Client: My target is a DUF1795 domain-containing protein from Streptomycetaceae, possibly just one domain of it. The site lies mainly along two of its strands and their adjoining loops, and I have a 63-residue minibinder.

Target: MRASDAMTHPASAPVDLVHLADEGGHFIVRIVGEPSPLTEHGSLRAEVLASASFVDARLDLFFLLPRYLDLWEEALSDLVPGRSAGIDSGRGLSFELRRHENGWVSVSLHDPDRITLGLGFRPKGDWVQEHLDRLEQVRRFWADA

Starting binder: MSKLTIRFKNLSEEGAKKVKKAFGDKFTVLGDLDFPVEIDDEHGTLKLKDKNTSLELHRPKKR

The two are predicted to dock like this:
Amino acid sequence: MRASDAMTHPASAPVDLVHLADEGGHFIVRIVGEPSPLTEHGSLRAEVLASASFVDARLDLFFLLPRYLDLWEEALSDLVPGRSAGIDSGRGLSFELRRHENGWVSVSLHDPDRITLGLGFRPKGDWVQEHLDRLEQVRRFWADA
Amino acid sequence: MSKLTIRFKNLSEEGAKKVKKAFGDKFTVLGDLDFPVEIDDEHGTLKLKDKNTSLELHRPKKR
């Protein structure tokens, strides 16, 4: 029997919980930093990267907790046209994706004291399933920490 | 405590001056564009919008 958890090597590829992009810009929620062991209540650190026609925005810290991922999964699984999925970090920072019937996805990044940024994208393929796959990657990353 | 970094692209030099006066040095101008910028000096709010992108910034209050 192999003890796979005893093998350590650095994971250098970025893990994105959210990755919406087209030729006009992107909205990315990217896991950064090392997750702590489950002791110490380590949360995952993420950054938010947004790029659009007249603005680039970066938020260097957006914390993720396991319950946020559970709610995110529920919202993505029910994300038919006309509905939204989002994460509220509990520190005033939130983002929300809205799926429109015409193939648009609108994104809102919101901090009530600092910024509201609205973006629009036309992602290709089954992007909702892709984001469910990304969520599984994040969960495996967290479970192995 | 999170840092928010905003870099504007394609603002006019006049627009960049308005943004810098209202919100300090946290913004970078990456080029020239005749792009109107509205600032409400009374409420410390900057609003900017084109077809697919909207931005509203609020000046942080001093501590």

Consultant: The structures and binding effects here all come from a model, with no experiment behind them. The binder's first strand pairs, backbone to backbone, with the target stretch from Phe54 to Asp60. Its fourth strand and the preceding loop pair with the stretch from Arg114 to Gly120.

Client: What does p.Glu56Ile do in the binder's fourth strand?

Consultant: It is predicted to leave binding about the same. Both residues make a backbone hydrogen bond with target Thr116, which needs no particular side chain. The starting binder remains the best design so far.

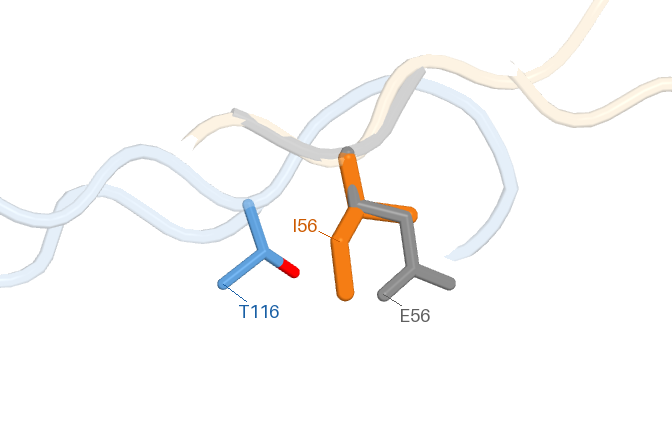
Replacement p.Glu56Ile beside target Thr116, with the old side chain gray, the new one orange and target residues blue. Only one of the repeated predictions is pictured each time, with dashes for its possible hydrogen bonds; the description keeps to bonds found in a majority of the models.

Client: How about p.Asn52Arg, in the loop before that strand?

Consultant: This variant is computed to be neutral. Arginine keeps the backbone pairing with target Gly120 and trades asparagine's packing on Trp104 for a salt bridge to Asp22, contact with Gly24 and another hydrogen bond to the Gly120 backbone. Binder Thr53 also reaches target Leu119. The added contacts bring no net gain, so Asn52 stays.

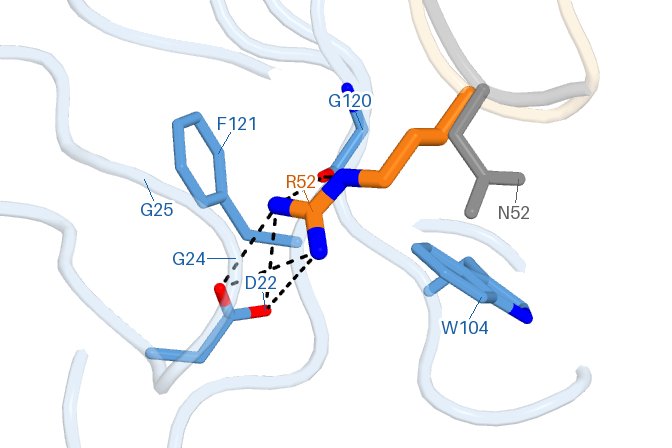
Replacement p.Asn52Arg with target Asp22, Gly24, Trp104 and Gly120.

Client: And p.Leu30Arg?

Consultant: It is expected neither to help nor to hurt. This loop position makes no lasting contact with the target as leucine or arginine, so the new charge has no steady partner there. Leu30 stays.

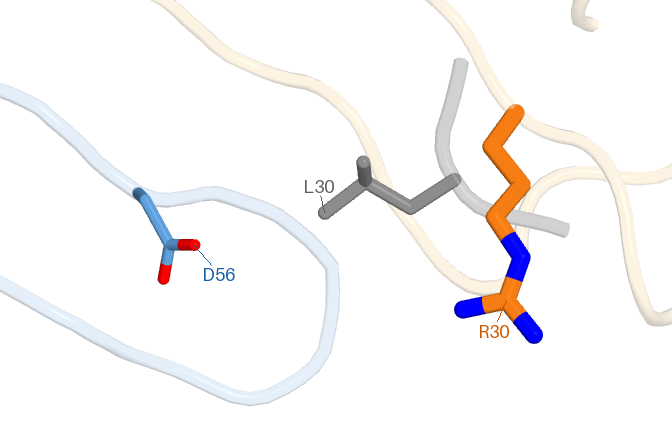
Replacement p.Leu30Arg with target Asp56.

Client: What happens with p.Lys49Gln, in the third strand?

Consultant: Predicted binding hardly moves. Lysine and glutamine both just graze target Phe54, which suggests the charge matters little here. The replacement is not kept.

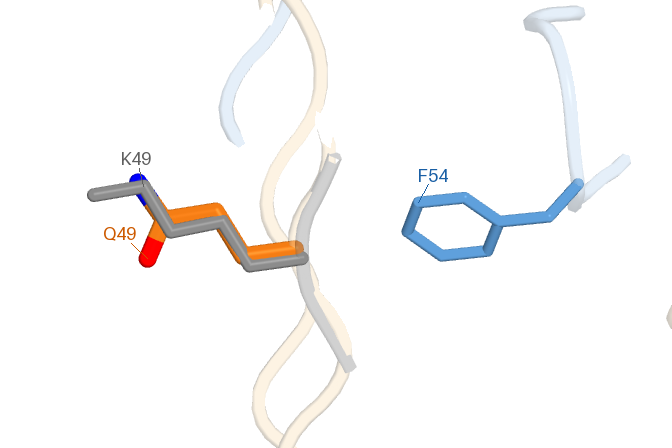
Replacement p.Lys49Gln near target Phe54.

Client: What about reversing a charge with p.Glu56Arg?

Consultant: That is computed to be neutral, and Glu56 stays. The backbone bond to target Thr116 persists. With acidic, hydrophobic and basic residues faring alike, this position seems to contribute through its main chain.

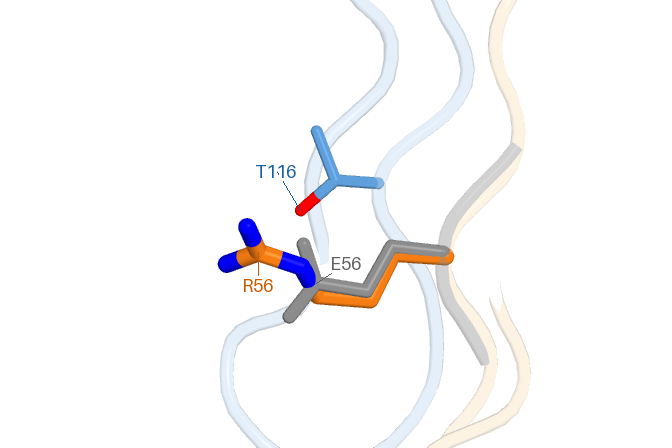
Replacement p.Glu56Arg beside target Thr116.

Client: How does p.Leu4Asn fare in the first strand?

Consultant: It is predicted to diminish binding, so Leu4 stays. Leucine rests against target Leu59, Arg114 and Ile115, spanning both target stretches. Asparagine keeps only Leu59 of these and adds a hydrogen bond to the Asp60 backbone. Binder Ser2 also loses its packing on target Leu61 and its hydrogen bonds to Arg114. A polar amide probably fills this greasy patch poorly and unsettles its neighbor.

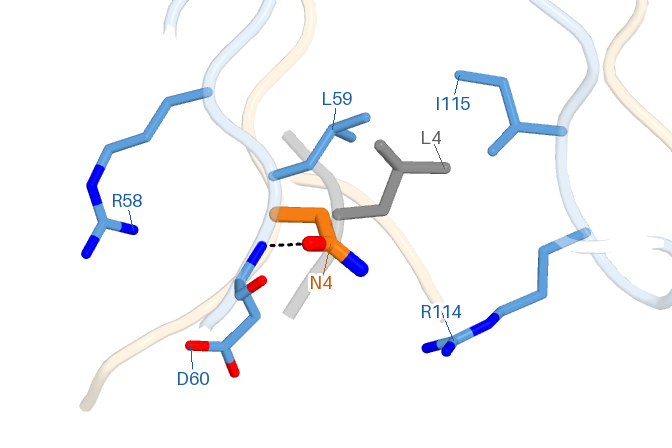
Replacement p.Leu4Asn with target Leu59, Asp60, Arg114 and Ile115.

Client: And p.Ser2His, in the loop just before it?

Consultant: That replacement is expected to hurt and is dropped. Serine tucks against target Leu59 and Leu61 and hydrogen-bonds to Arg114 through both backbone and side chain. Histidine merely brushes Asp60, Leu61 and Arg114. Its ring is probably too bulky to sit where the small hydroxyl does.

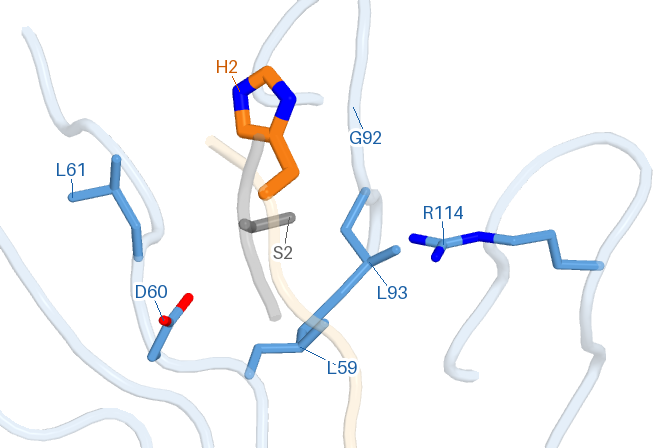
Replacement p.Ser2His with target Leu59, Asp60, Leu61 and Arg114.

Client: What comes of p.Asp50Gln, in the third strand?

Consultant: No real change in binding is predicted. Glutamine preserves the packing on target Phe54 but loses aspartate's hydrogen bond to Ser53, so that bond appears dispensable. Asp50 is retained.

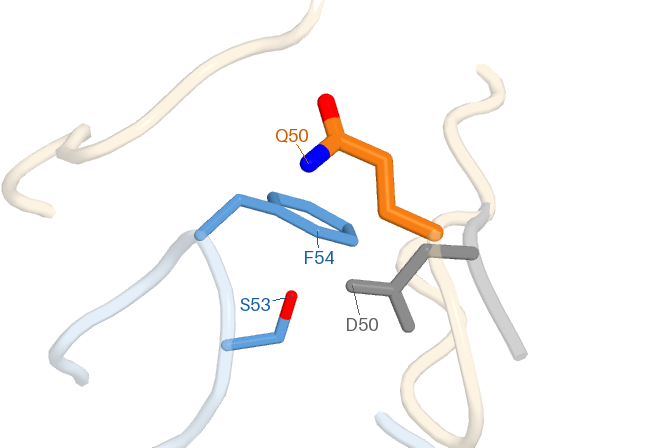
Replacement p.Asp50Gln with target Ser53 and Phe54.

Client: What about p.Leu55Gln, in the fourth strand?

Consultant: It is computed to be strongly unfavorable. Binder Leu55 nestles among target Phe54, Val55, Ile115 and Leu117, all hydrophobic. With glutamine, the model cannot place the binder reliably, so there are no new contacts to interpret. Burying an amide in that cluster would plausibly be costly. Leu55 stays.

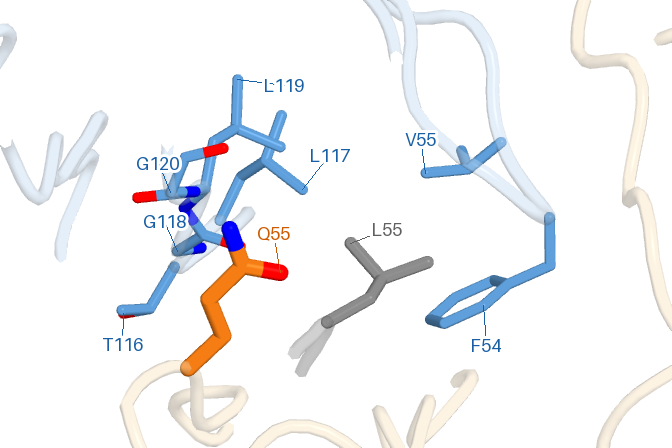
Replacement p.Leu55Gln, laid onto the earlier design's pose, with target Phe54, Val55 and Leu117.

Client: How does p.Asn52Leu compare?

Consultant: It is expected to make little difference and is not adopted. Like asparagine, leucine lies against target Trp104 and pairs with the Gly120 backbone. Extra hydrophobicity apparently earns nothing in this loop.

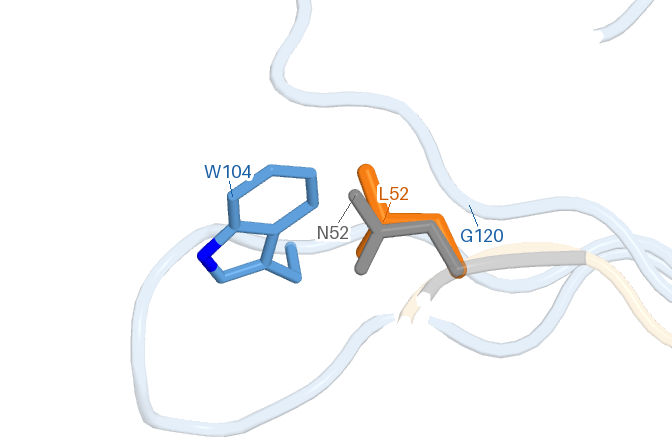
Replacement p.Asn52Leu with target Trp104 and Gly120.

Client: And p.Phe8Ile, in the first strand?

Consultant: The computed effect is neutral. Either side chain only skims target Phe54. Binder Lys9 loses its hydrogen bond to target Ser51, seemingly at little cost. The starting binder is still the best design so far.

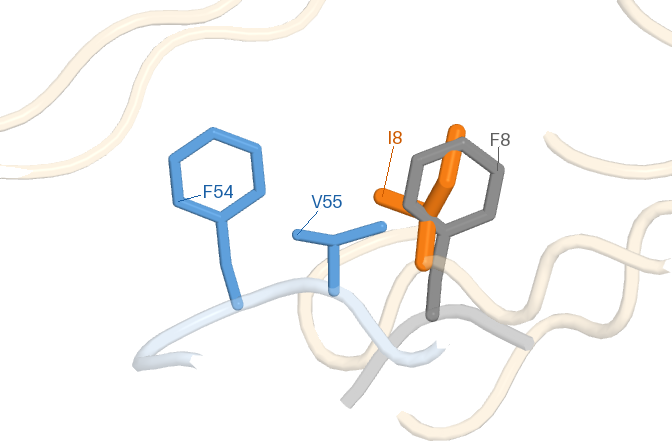
Replacement p.Phe8Ile near target Phe54 and Val55.

Client: What does p.Phe35Ile do in its loop?

Consultant: It is predicted to boost binding greatly, and this variant becomes the best design so far. Isoleucine packs against target Phe54 as phenylalanine does, and binder Leu33 now joins in. The smaller, branched side chain may let the loop settle more closely around the target's ring, though the contacts alone don't establish that.

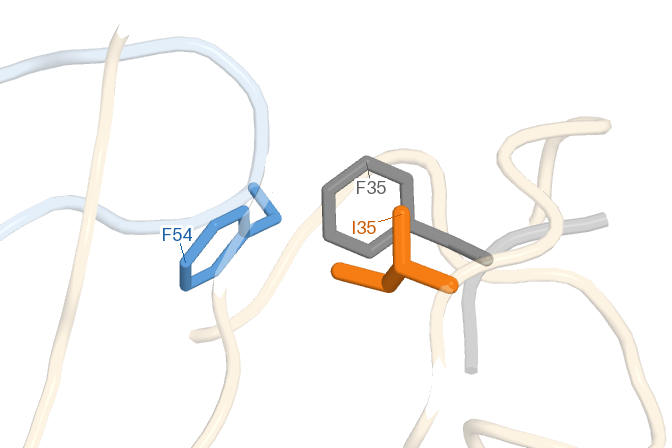
Replacement p.Phe35Ile beside target Phe54, with the old binder laid onto the new pose.

Client: With Ile35 in place, what about p.Lys61Arg?

Consultant: Binding is predicted to stay much as it is. Neither basic residue holds a contact with the target from the binder's tail, and Lys61 remains.

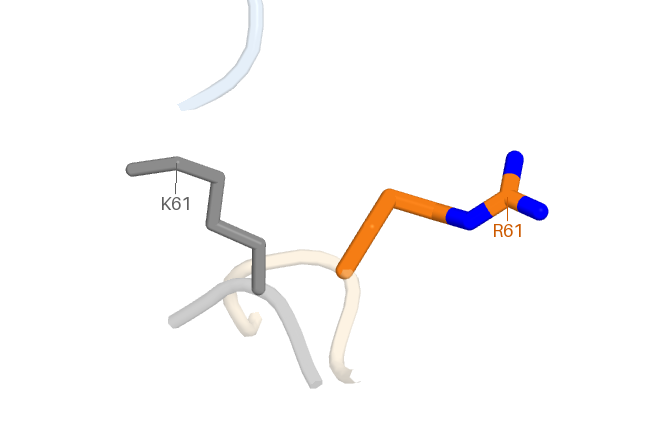
Replacement p.Lys61Arg, with no target residue close enough to draw.

Client: And p.Asn52Arg on this background?

Consultant: It is expected to have little effect. Arginine again bridges to target Asp22, touches Gly24 and adds a hydrogen bond to the Gly120 backbone, this time while keeping Trp104. An exposed salt bridge may barely repay the cost of displacing water and fixing a flexible side chain. Asn52 stays.

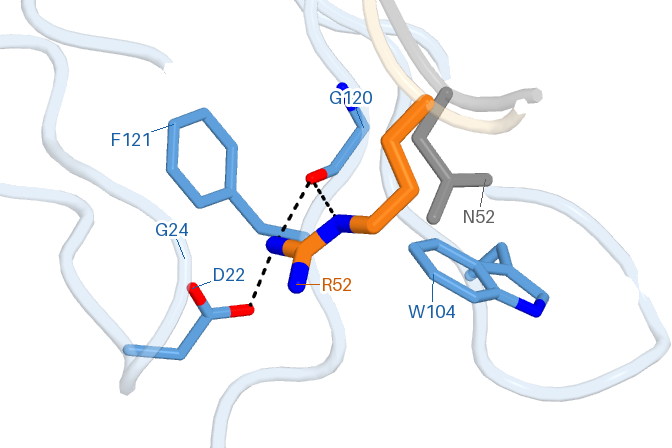
Replacement p.Asn52Arg in the Ile35 binder, with target Asp22, Gly24, Trp104 and Gly120.

Client: What happens with p.Ile35Leu?

Consultant: That variant is computed to be highly unfavorable, so Ile35 is kept. Leucine still lies against target Phe54, and the contacts don't explain the drop. Since the two are isomers, shape is the likely cause: isoleucine branches right next to the backbone, whereas leucine and phenylalanine both branch farther out.

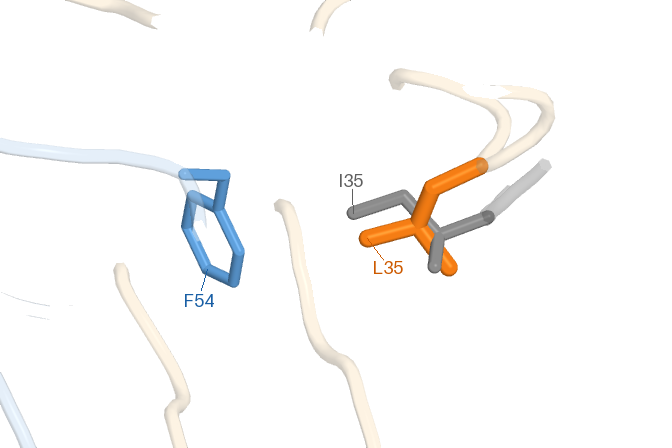
Replacement p.Ile35Leu beside target Phe54.

Client: How about p.Leu55Tyr?

Consultant: It is predicted to diminish binding sharply and is discarded. Tyrosine keeps none of leucine's packing on target Phe54, Val55, Ile115 and Leu117, and finds no stable partner instead. Binder Ile6 loses target Ala57 while binder Phe8 picks up Val55, suggesting a shifted fit. Taken with glutamine, this implies that the cluster wants a nonpolar side chain of about leucine's size.

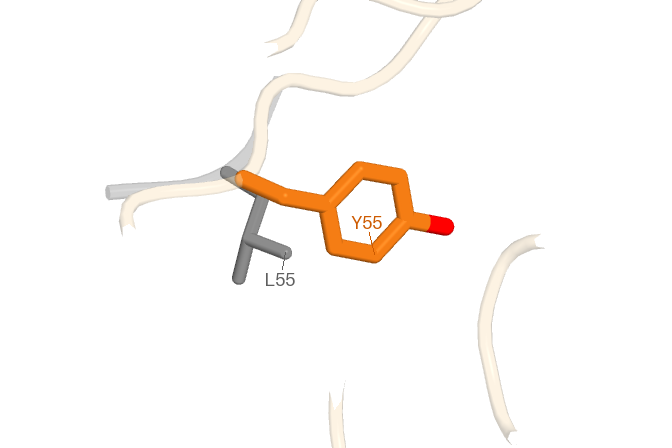
Replacement p.Leu55Tyr, with the old binder laid onto the new pose and no target residue close enough to draw.

Client: And p.Met1Gly, at the amino terminus?

Consultant: It is expected to help, and the variant becomes the best design so far. Neither methionine nor glycine stays in contact with the target, so the contacts offer no explanation. Removing a side chain might ease the placement of binder Ser2, but that is conjecture.

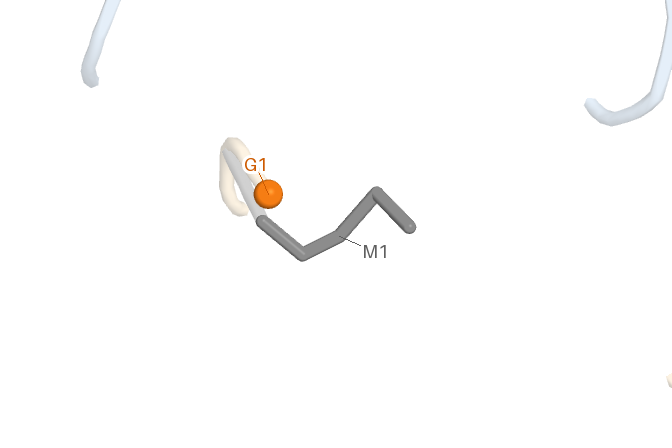
Replacement p.Met1Gly, with no target residue close enough to draw.

Client: Where does that leave the design?

Consultant: The overall best carries p.Met1Gly and p.Phe35Ile. It is predicted to bind far better than the starting binder, and its interface is modelled with confidence.

Final binder: GSKLTIRFKNLSEEGAKKVKKAFGDKFTVLGDLDIPVEIDDEHGTLKLKDKNTSLELHRPKKR

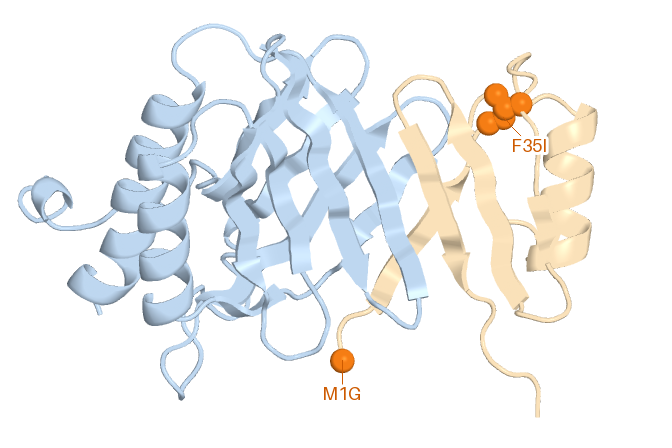
The whole final complex, with the target pale blue, the binder pale orange and the changed positions, p.Met1Gly and p.Phe35Ile, as orange spheres.

Client: So what does this target want from a binder?

Consultant: The predictions favor backbone pairing along both target stretches, with closely fitted hydrophobic side chains between them. Binder Lys3, Thr5, Arg7 and Lys9 pair with one stretch, while Asn52, Ser54, Glu56 and His58 pair with the other. Leucine suits binder position 55, amid target Phe54, Val55, Ile115 and Leu117, and position 4, against target Leu59, Arg114 and Ile115.

Target Phe54 gathers binder Leu11, Leu33, Ile35 and Leu48 around it, and at position 35 the predictions clearly prefer isoleucine to phenylalanine or leucine. They also favor a small serine at binder position 2, bonded to target Arg114, with glycine before it. Binder Lys9 forms a salt bridge with target Asp56, though no variant tests its value.

On the same predictions, avoid polar amides at binder positions 4 and 55, bulky rings at 2 and 55, and the assumption that leucine can stand in for isoleucine. Binder positions 8, 30, 49, 50, 52, 56 and 61 tolerate the replacements tried, but none of those improves predicted binding, even with an added salt bridge.